The target is a putative intracellular protease/amidase from Gammaproteobacteria, possibly a single domain of it: MSKRVLIPVADGSEDLETVTLIDVLRRAEFDVVVASAEERRMLTCARGTRVTADAMLLDVLAQDFDLIVLPGGMPGAKTLGELEPLAERLRRQAAGGHAFAAICAAPPMACMPTACSRGAGSPAIRA

The starting design is a 65-residue minibinder: DESNKEILERLLKLAEKIDEEYEKEKDESARISLEVLRKILIQLFVAASNFDGDPEVEEFKKKFQ

The two are predicted to dock like this:
Amino acid sequence: MSKRVLIPVADGSEDLETVTLIDVLRRAEFDVVVASAEERRMLTCARGTRVTADAMLLDVLAQDFDLIVLPGGMPGAKTLGELEPLAERLRRQAAGGHAFAAICAAPPMACMPTACSRGAGSPAIRA
Amino acid sequence: DESNKEILERLLKLAEKIDEEYEKEKDESARISLEVLRKILIQLFVAASNFDGDPEVEEFKKKFQ
């Protein structure tokens, strides 16, 4: 059976993390849905890479996903962390026992203050 | 859960494939690309909510820390 992965992306998401997460998860034979948190499908990553999402995030949030992965990068991580529908969706993912992950571009012990930090308003919780 | 185990198995299988390709690869640029893939895969194992403490995940992380 195919396993579905959601990767929410925003303007200012980290270029390398975003592209490489997509690459890795597709190499692992997951069905990857890249979904824009913006009001359009084309996003400009933190260092200028333009990525076209498969869908608008709000259009696919209600679907079932076996894994949800958030790329890091500023301000992308902040945008994703402040999006309440995504936060609610992640809480449901956790409550259902399904996996989620948030990747931080900063060194492991020095997460960026806004989106990767616990208690800073981010809905994502670092595992 | 069975779904979480399958996700983990697929990721670990990919990790093995990357290690095998890295050991055979002689081109330095291709080796660097494989190292980048491995580092992101490790970050995914570290960050994932349902994979903490899995013995195979921990072994993989130790190997490439």
């Amino acid at each position: 059976m195919s396993k579905r992965v959601l990767i929410p992306v925003a303007d200012g998401s980290e270029d390398l993390e975003t592209v490489t997460l997509i690459d890795v998860l597709r190499r692992a034979e997951f069905d990857v849905v890249v979904a824009s948190a913006e009001e359009r499908r084309m996003l400009t990553c933190a260092r200028g890479t333009r990525v076209t999402a498969d869908a608008m995030l709000l259009d696919v949030l209600a679907q079932d996903f076996d894994l949800i992965v958030l790329p890091g990068g500023m301000p992308g991580a902040k945008t994703l962390g402040e999006l309440e529908p995504l936060a609610e969706r992640l809480r449901r993912q956790a409550a259902g026992g399904h996996a989620f992950a948030a990747i931080c571009a900063a060194p492991p012990m020095a997460c960026m203050p806004t989106a990767c930090s616990r208690g800073a308003g981010s809905p994502a919780i670092r595992a | 859960d069975e779904s979480n185990k399958e996700i983990l198995e697929r990721l670990l299988k990919l990790a093995e494939k990357i290690d095998e390709e890295y050991e055979k690869e002689k081109d330095e640029s291709a080796r660097i690309s494989l190292e980048v893939l491995r580092k992101i895969l490790i970050q995914l194992f570290v960050a994932a909510s349902n994979f903490d403490g899995d013995p195979e995940v921990e072994e993989f992380k130790k190997k490439f820390q």

The site combines a helical face of the target, from Leu16 to Ala28, with strands carrying Leu67, Val69 and Ala99 to Ala102. The binder's first helix lies against target Lys3, Phe30 and Asp66, its second crosses the helical face, and the loop that follows runs alongside target Gly97 to Ala101. All structures and binding outcomes here come from computation, not measurement. Each variant is built on, and compared with, the working design, the best one so far.

## Variant 1: Ala48Ser

Bearing the Ala48Ser substitution, the binder is predicted to bind the target more strongly. Ala48, in the binder's loop, only grazes target Phe100 and Ala101. Serine rests against Ala101 and hydrogen-bonds to the Phe100 backbone, probably anchoring the loop with little added bulk. Ser48 is carried forward.

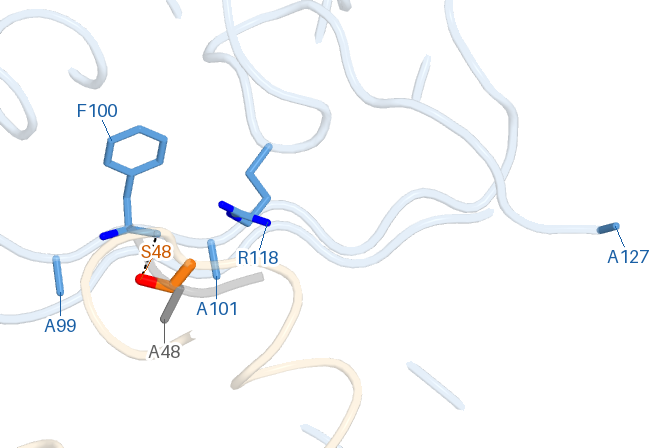
Ala48Ser near target Phe100 and Ala101, with the old side chain gray, the new one orange and target residues blue. Throughout, dashed lines are the polar contacts of just the one model drawn; the text goes by what most predictions agree on, which may be fewer bonds.

## Variant 2: Leu37Asn

Predicted affinity following Leu37Asn is maintained. On the binder's second helix, leucine touches target Val24 and Arg27, while the shorter, polar asparagine reaches only Val24. The position apparently does not need a hydrophobic side chain. The working design is unchanged.

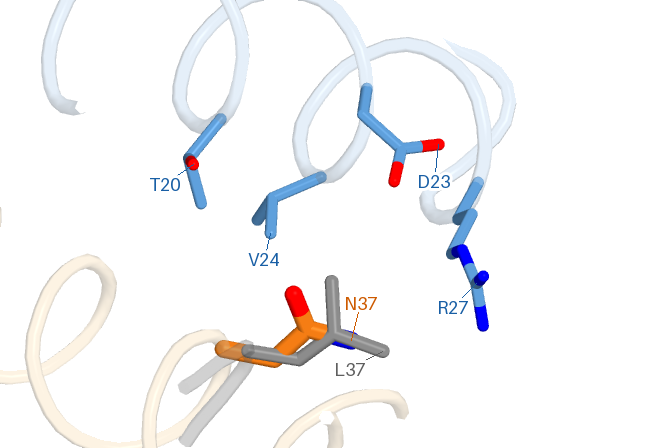
Leu37Asn beside target Val24 and Arg27.

## Variant 3: Leu11Phe, Leu44Glu and Ser48Asn

If the binder takes on Leu11Phe, Leu44Glu and Ser48Asn, its engagement with the target will likely be severely impaired. Beforehand, binder Leu11 meets target Phe30, Leu44 meets Val69, and Ser48 bonds to the Phe100 backbone. The variant cannot be placed reliably on the target. A carboxylate facing Val69 could be costly, as could the added bulk elsewhere, but the effects cannot be separated. None is kept.

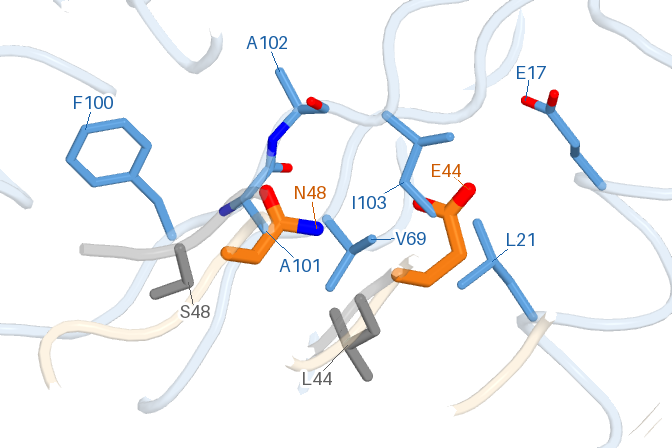
Leu44Glu and Ser48Asn, laid onto the earlier design's pose, near target Val69, Phe100 and Ala101.

## Variant 4: Val46Ile

As a variant of the working design, Val46Ile is an equally effective binder in the prediction. Valine, on the binder's second helix, has no consistent partner. Isoleucine reaches the target's terminal Ala127, a contact probably too peripheral to matter. Val46 stays.

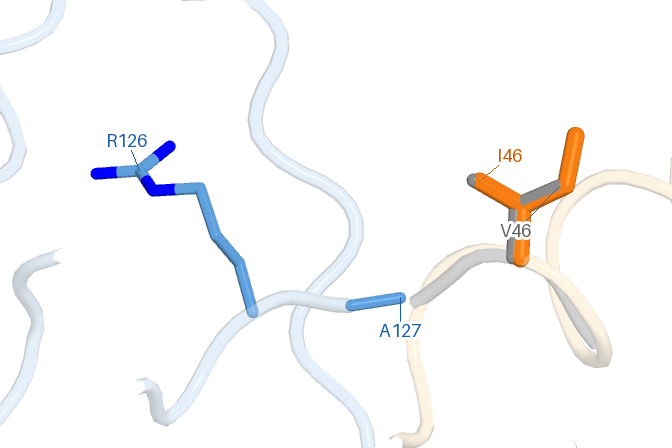
Val46Ile near target Arg126 and Ala127.

## Variant 5: Ile7Asp

Ile7Asp leaves the binder's predicted hold on the target far looser. Isoleucine, on the first helix, nestles among target Phe30, Asp66 and Leu67; with aspartate, no dependable complex emerges. The likely problem is a negative charge pressed against greasy side chains and next to another carboxylate. The substitution is dropped.

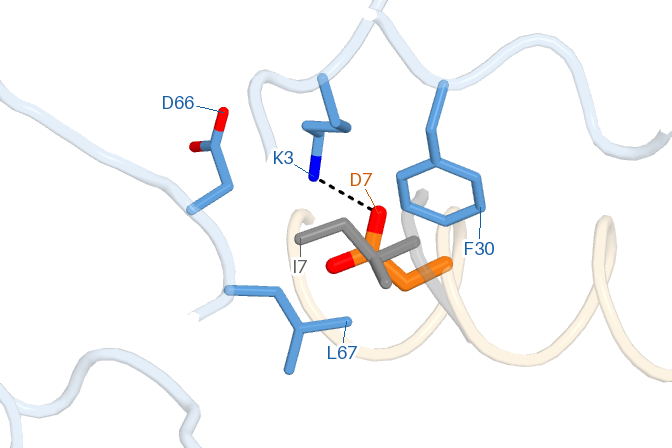
Ile7Asp among target Phe30, Asp66 and Leu67.

## Variant 6: Ile7Val and Gln43Lys

With Ile7Val and Gln43Lys, predicted binding improves. Binder Val7 keeps isoleucine's partners, target Phe30, Asp66 and Leu67. On the second helix, Lys43 retains glutamine's contact with target Ile103 and adds a salt bridge to Glu17, while binder Leu44 shifts from target Val69 to Leu21 and Leu25. The charge pair is an attractive explanation, though neither substitution is tested alone. Both are carried forward.

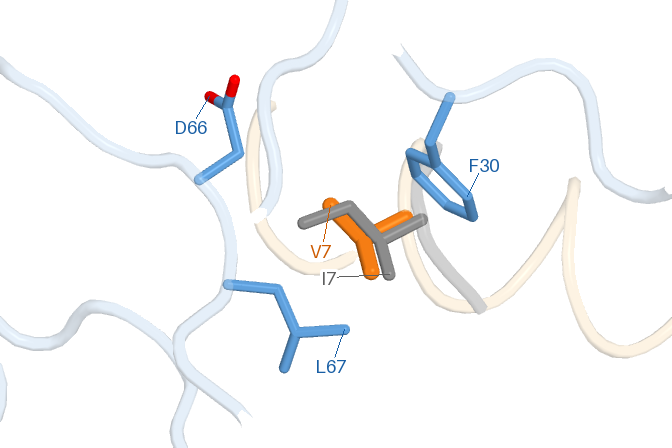
Ile7Val against target Phe30, Asp66 and Leu67.

## Variant 7: Glu6Ala

Bearing Glu6Ala, the binder is expected to bind with unchanged strength. Glutamate on the first helix forms a salt bridge with target Lys3, which alanine scarcely reaches. That pair seems to contribute little, perhaps because water competes for both charges. Glu6 stays.

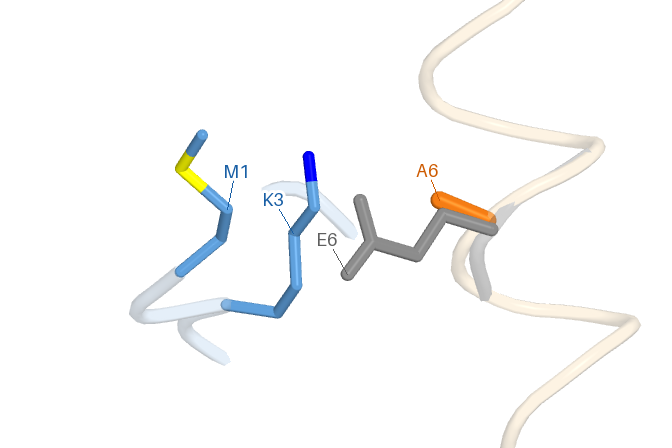
Glu6Ala near target Met1 and Lys3.

## Variant 8: Arg10Met

Computed affinity following Arg10Met is maintained. Arginine, on the binder's first helix, hydrogen-bonds to the backbone of target Met1 and Glu29 and lies against Lys3 and Phe30. Methionine loses the bonds but lies along Lys3, Glu29 and Phe30, suggesting that a long, flexible side chain is enough. The working design keeps Arg10.

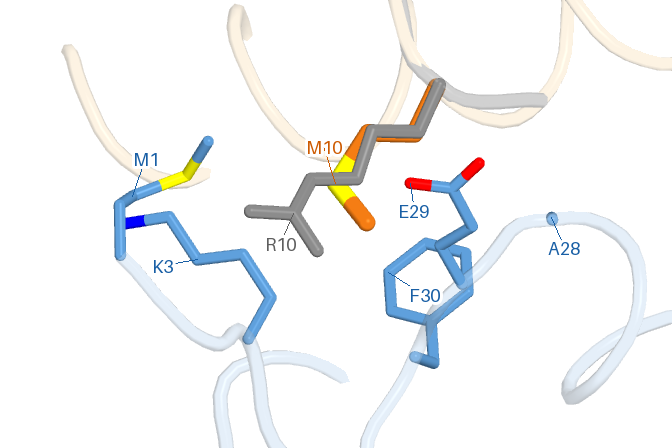
Arg10Met beside target Met1, Lys3, Glu29 and Phe30.

## Variant 9: Ser49Pro

If the binder takes on Ser49Pro, its engagement will likely be enhanced. Although Ser49 bonds to target Phe100 in the starting design, it has no persistent contact in the working design. Proline sits against Phe100, and binder Asn50 gains a hydrogen bond to the target His98 backbone. The ring plausibly supplies a nonpolar surface while stiffening the loop. Pro49 is carried forward.

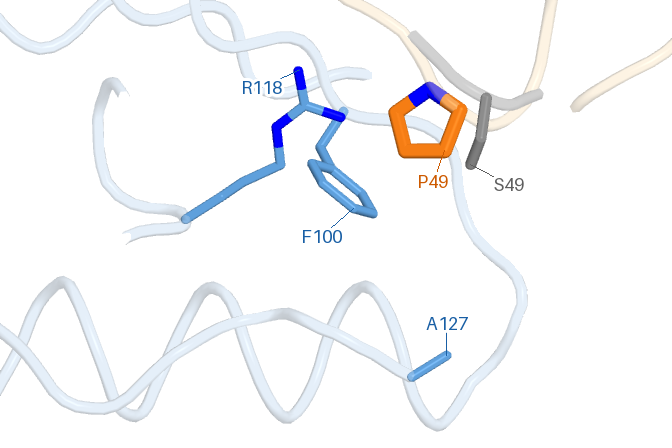
Ser49Pro next to target Phe100.

## Variant 10: Leu44Val, Ala47Gln and Ser48Tyr

The variant combining Leu44Val, Ala47Gln and Ser48Tyr is predicted to be a much weaker binder. Binder Val44 largely withdraws from leucine's partners, target Leu21 and Leu25. Gln47 loses alanine's backbone hydrogen bond to target Ala102 and its contact with Ile103, and Tyr48 meets Ala99 instead of bonding to Phe100. Binder Pro49 and Asn50 lose contacts too. Larger side chains may lever the loop off the strand, though no single substitution can be blamed. All are discarded.

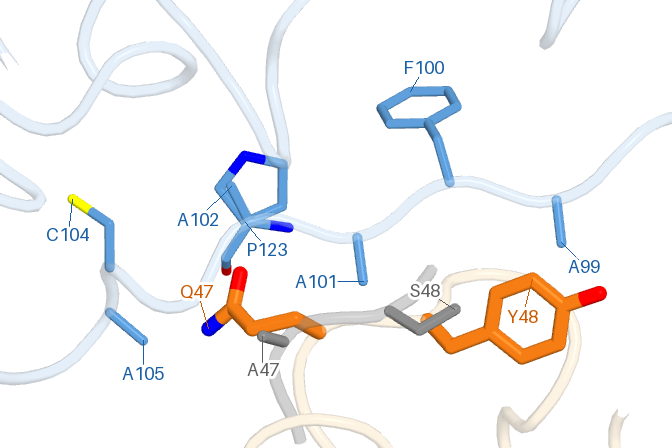
Ala47Gln and Ser48Tyr along target Ala99 to Ala102.

## Variant 11: Leu11Phe

Leu11Phe leaves the modelled hold on the target far looser. Leucine on the first helix touches target Phe30, whereas phenylalanine also reaches Leu25 and Leu67. Yet binder Leu44 loses target Leu25, and binder Ala47 loses its backbone bond to target Ala102. The ring may wedge the second helix out of position, which could also account for variant 3. Leu11 stays.

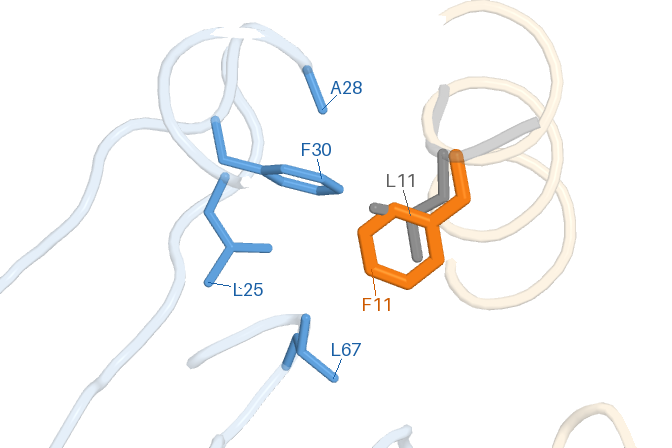
Leu11Phe among target Leu25, Phe30 and Leu67.

## Variant 12: Arg10Met, Leu14Arg and Leu37Gln

With Arg10Met, Leu14Arg and Leu37Gln, predicted binding improves. Binder Met10 keeps target Lys3 and Phe30 but gives up the bond to Glu29. Arg14, on the first helix, keeps leucine's contacts with target Arg27 and Ala28, loses Val24, and brings a like charge close to Arg27. Gln37 keeps target Val24 and loses Arg27. These contacts do not explain the gain, although binder Leu44 now also reaches target Val69 and Ala101. Arg10Met alone was neutral earlier, and the other two are not isolated. All three are carried forward.

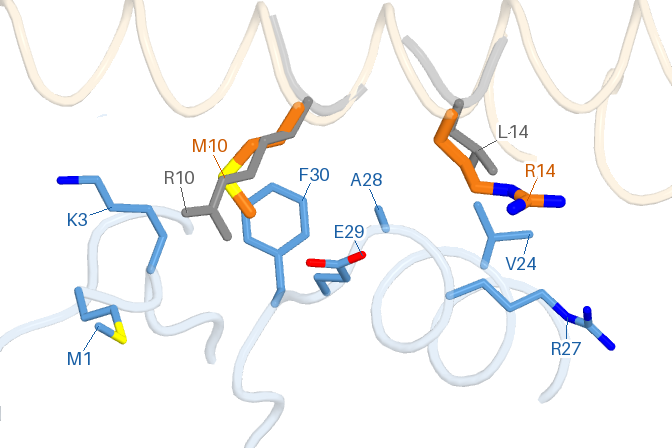
Arg10Met and Leu14Arg near target Lys3, Arg27, Ala28 and Phe30.

## Variant 13: Ser3Asn and Lys24Asn

Bearing Ser3Asn and Lys24Asn, the binder is predicted to bind with unchanged strength. Near the start of the first helix, Asn3 keeps serine's hydrogen bond to target Asp66 and adds one to target Lys3. Binder position 24 has no lasting target contact with either side chain. Neither substitution is kept.

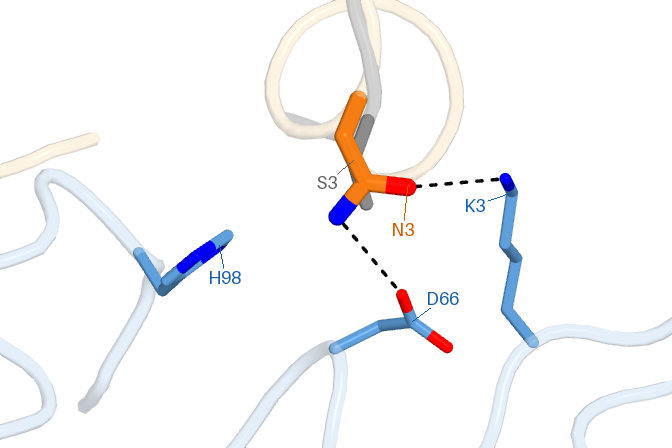
Ser3Asn near target Lys3 and Asp66.

## Variant 14: Leu41Tyr

Predicted affinity following Leu41Tyr decreases. Leucine on the second helix just brushes target Val24. Tyrosine presses against it and hydrogen-bonds to its backbone, but binder Leu44 loses target Leu21. The bulky ring probably makes its own contacts at the expense of the fit nearby. Leu41 stays.

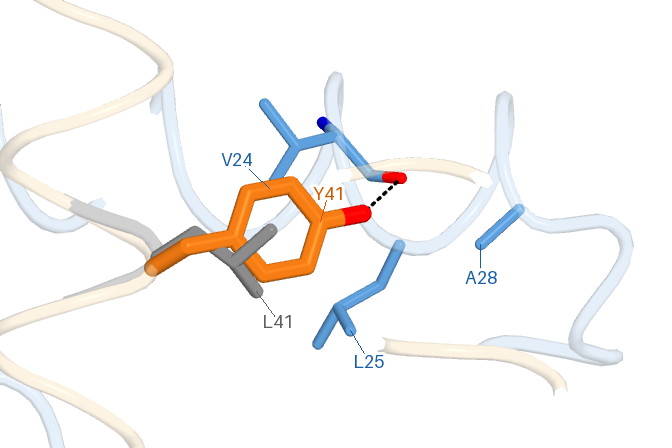
Leu41Tyr beside target Val24, Leu25 and Ala28.

## Variant 15: Val7Thr

If the binder takes on Val7Thr, its engagement will likely be preserved. Threonine, shaped much like valine, keeps target Phe30 and Leu67 while losing Lys3 and Asp66. A neutral hydroxyl is tolerated, supporting the idea that aspartate's charge was the difficulty in variant 5. Val7 stays.

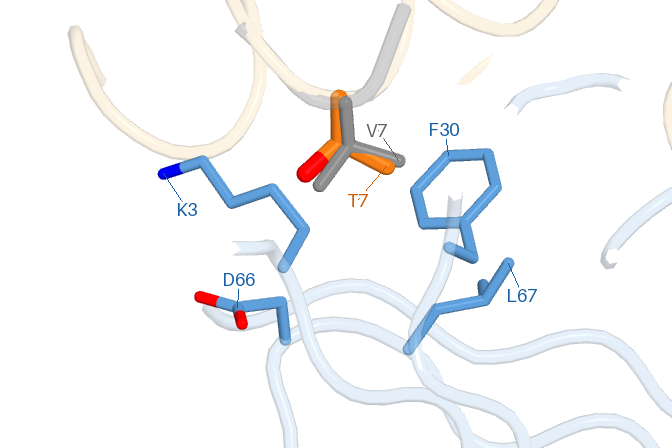
Val7Thr among target Lys3, Phe30, Asp66 and Leu67.

## Variant 16: Ser3Asn, Lys5Arg and Asn50Gln

The variant with Ser3Asn, Lys5Arg and Asn50Gln is modelled as an equally effective binder. Binder Asn3 again bonds to target Lys3 as well as Asp66, and position 5 has no regular partner before or after. In the loop, Gln50 keeps the bond to the target Phe100 backbone and the contact with Ala99, but leans on His98 instead of bonding to it. Either amide seems to serve. None is retained.

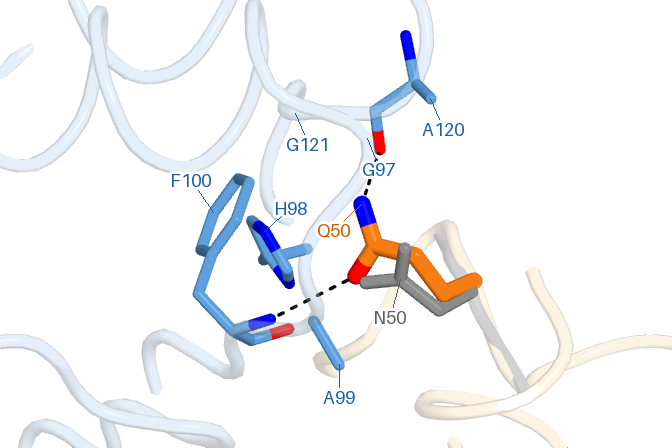
Asn50Gln along target His98, Ala99 and Phe100.

## Variant 17: Ser3Asn

Ser3Asn alone leaves the predicted hold as it was. The binder's bond to target Asp66 persists, and the extra one to target Lys3 brings no evident benefit, perhaps because this helix end is open to solvent. Ser3 stays.

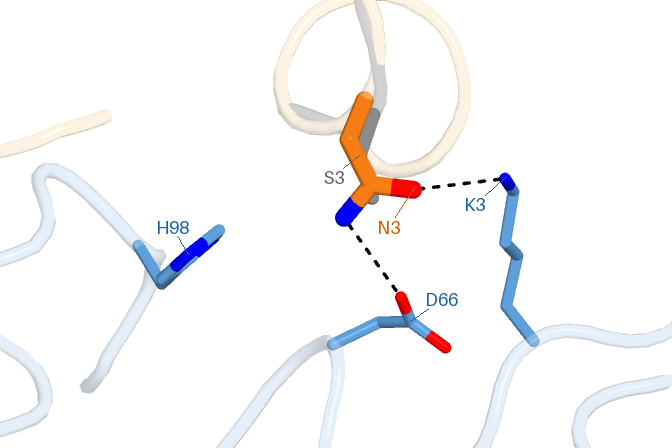
Ser3Asn beside target Lys3, Asp66 and His98.

## Variant 18: Ser3Asn and Leu44Ala

With Ser3Asn and Leu44Ala, predicted binding holds steady. Binder Asn3 bonds as before. Leu44 contacts target Leu21, Leu25, Val69 and Ala101, while alanine only skims Leu21, Ala101 and Ile103. Binder Leu41 moves onto target Val24, but the contacts do not really explain this tolerance. It suggests that shortening residue 44 was not the main trouble in variant 10. Neither substitution is kept.

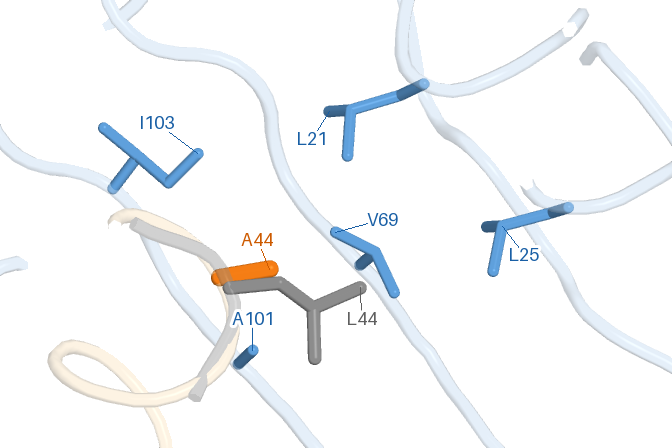
Leu44Ala facing target Leu21, Leu25, Val69 and Ala101.

## The final design

The best design overall is variant 12, carrying Ile7Val, Arg10Met, Leu14Arg, Leu37Gln, Gln43Lys, Ala48Ser and Ser49Pro. It is predicted to bind far better than the start, with a confidently modelled interface.

Its sequence is: DESNKEVLEMLLKRAEKIDEEYEKEKDESARISLEVQRKILIKLFVASPNFDGDPEVEEFKKKFQ

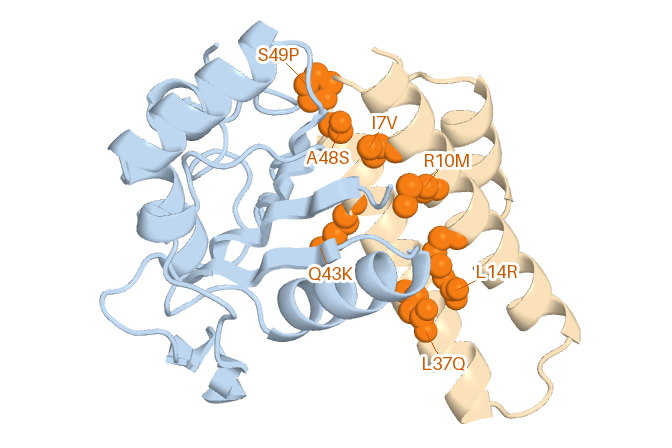
The final complex, with the target pale blue, the binder pale orange and side chains that differ from the start as orange spheres.

## What this target wants

The predictions favor a loop fitted closely to the target strand around Phe100. Binder Ser48 offers a small hydrogen-bonding side chain and Pro49 a compact ring, and each improves predicted binding by itself. They are flanked by Ala47, bonded to the target Ala102 backbone, and an amide at 50.

On the first helix, the predictions favor an uncharged, branched side chain at 7 and leucine at 11, both against target Phe30. On the second, Ile40 and Leu44 cover the surface around target Leu21, although alanine is tolerated at 44. Binder Lys43 complements target Glu17, but its benefit is seen only alongside Val7. Binder positions 3, 6, 10, 37 and 46 accept the alternatives tried.

The predictions disfavor aspartate at binder position 7 and aromatic rings at 11 and 41. Larger residues at 47 and 48 and glutamate at 44 are also suspect, though tried only in combinations. On this surface, added contacts seem to help only when the rest of the binder stays seated.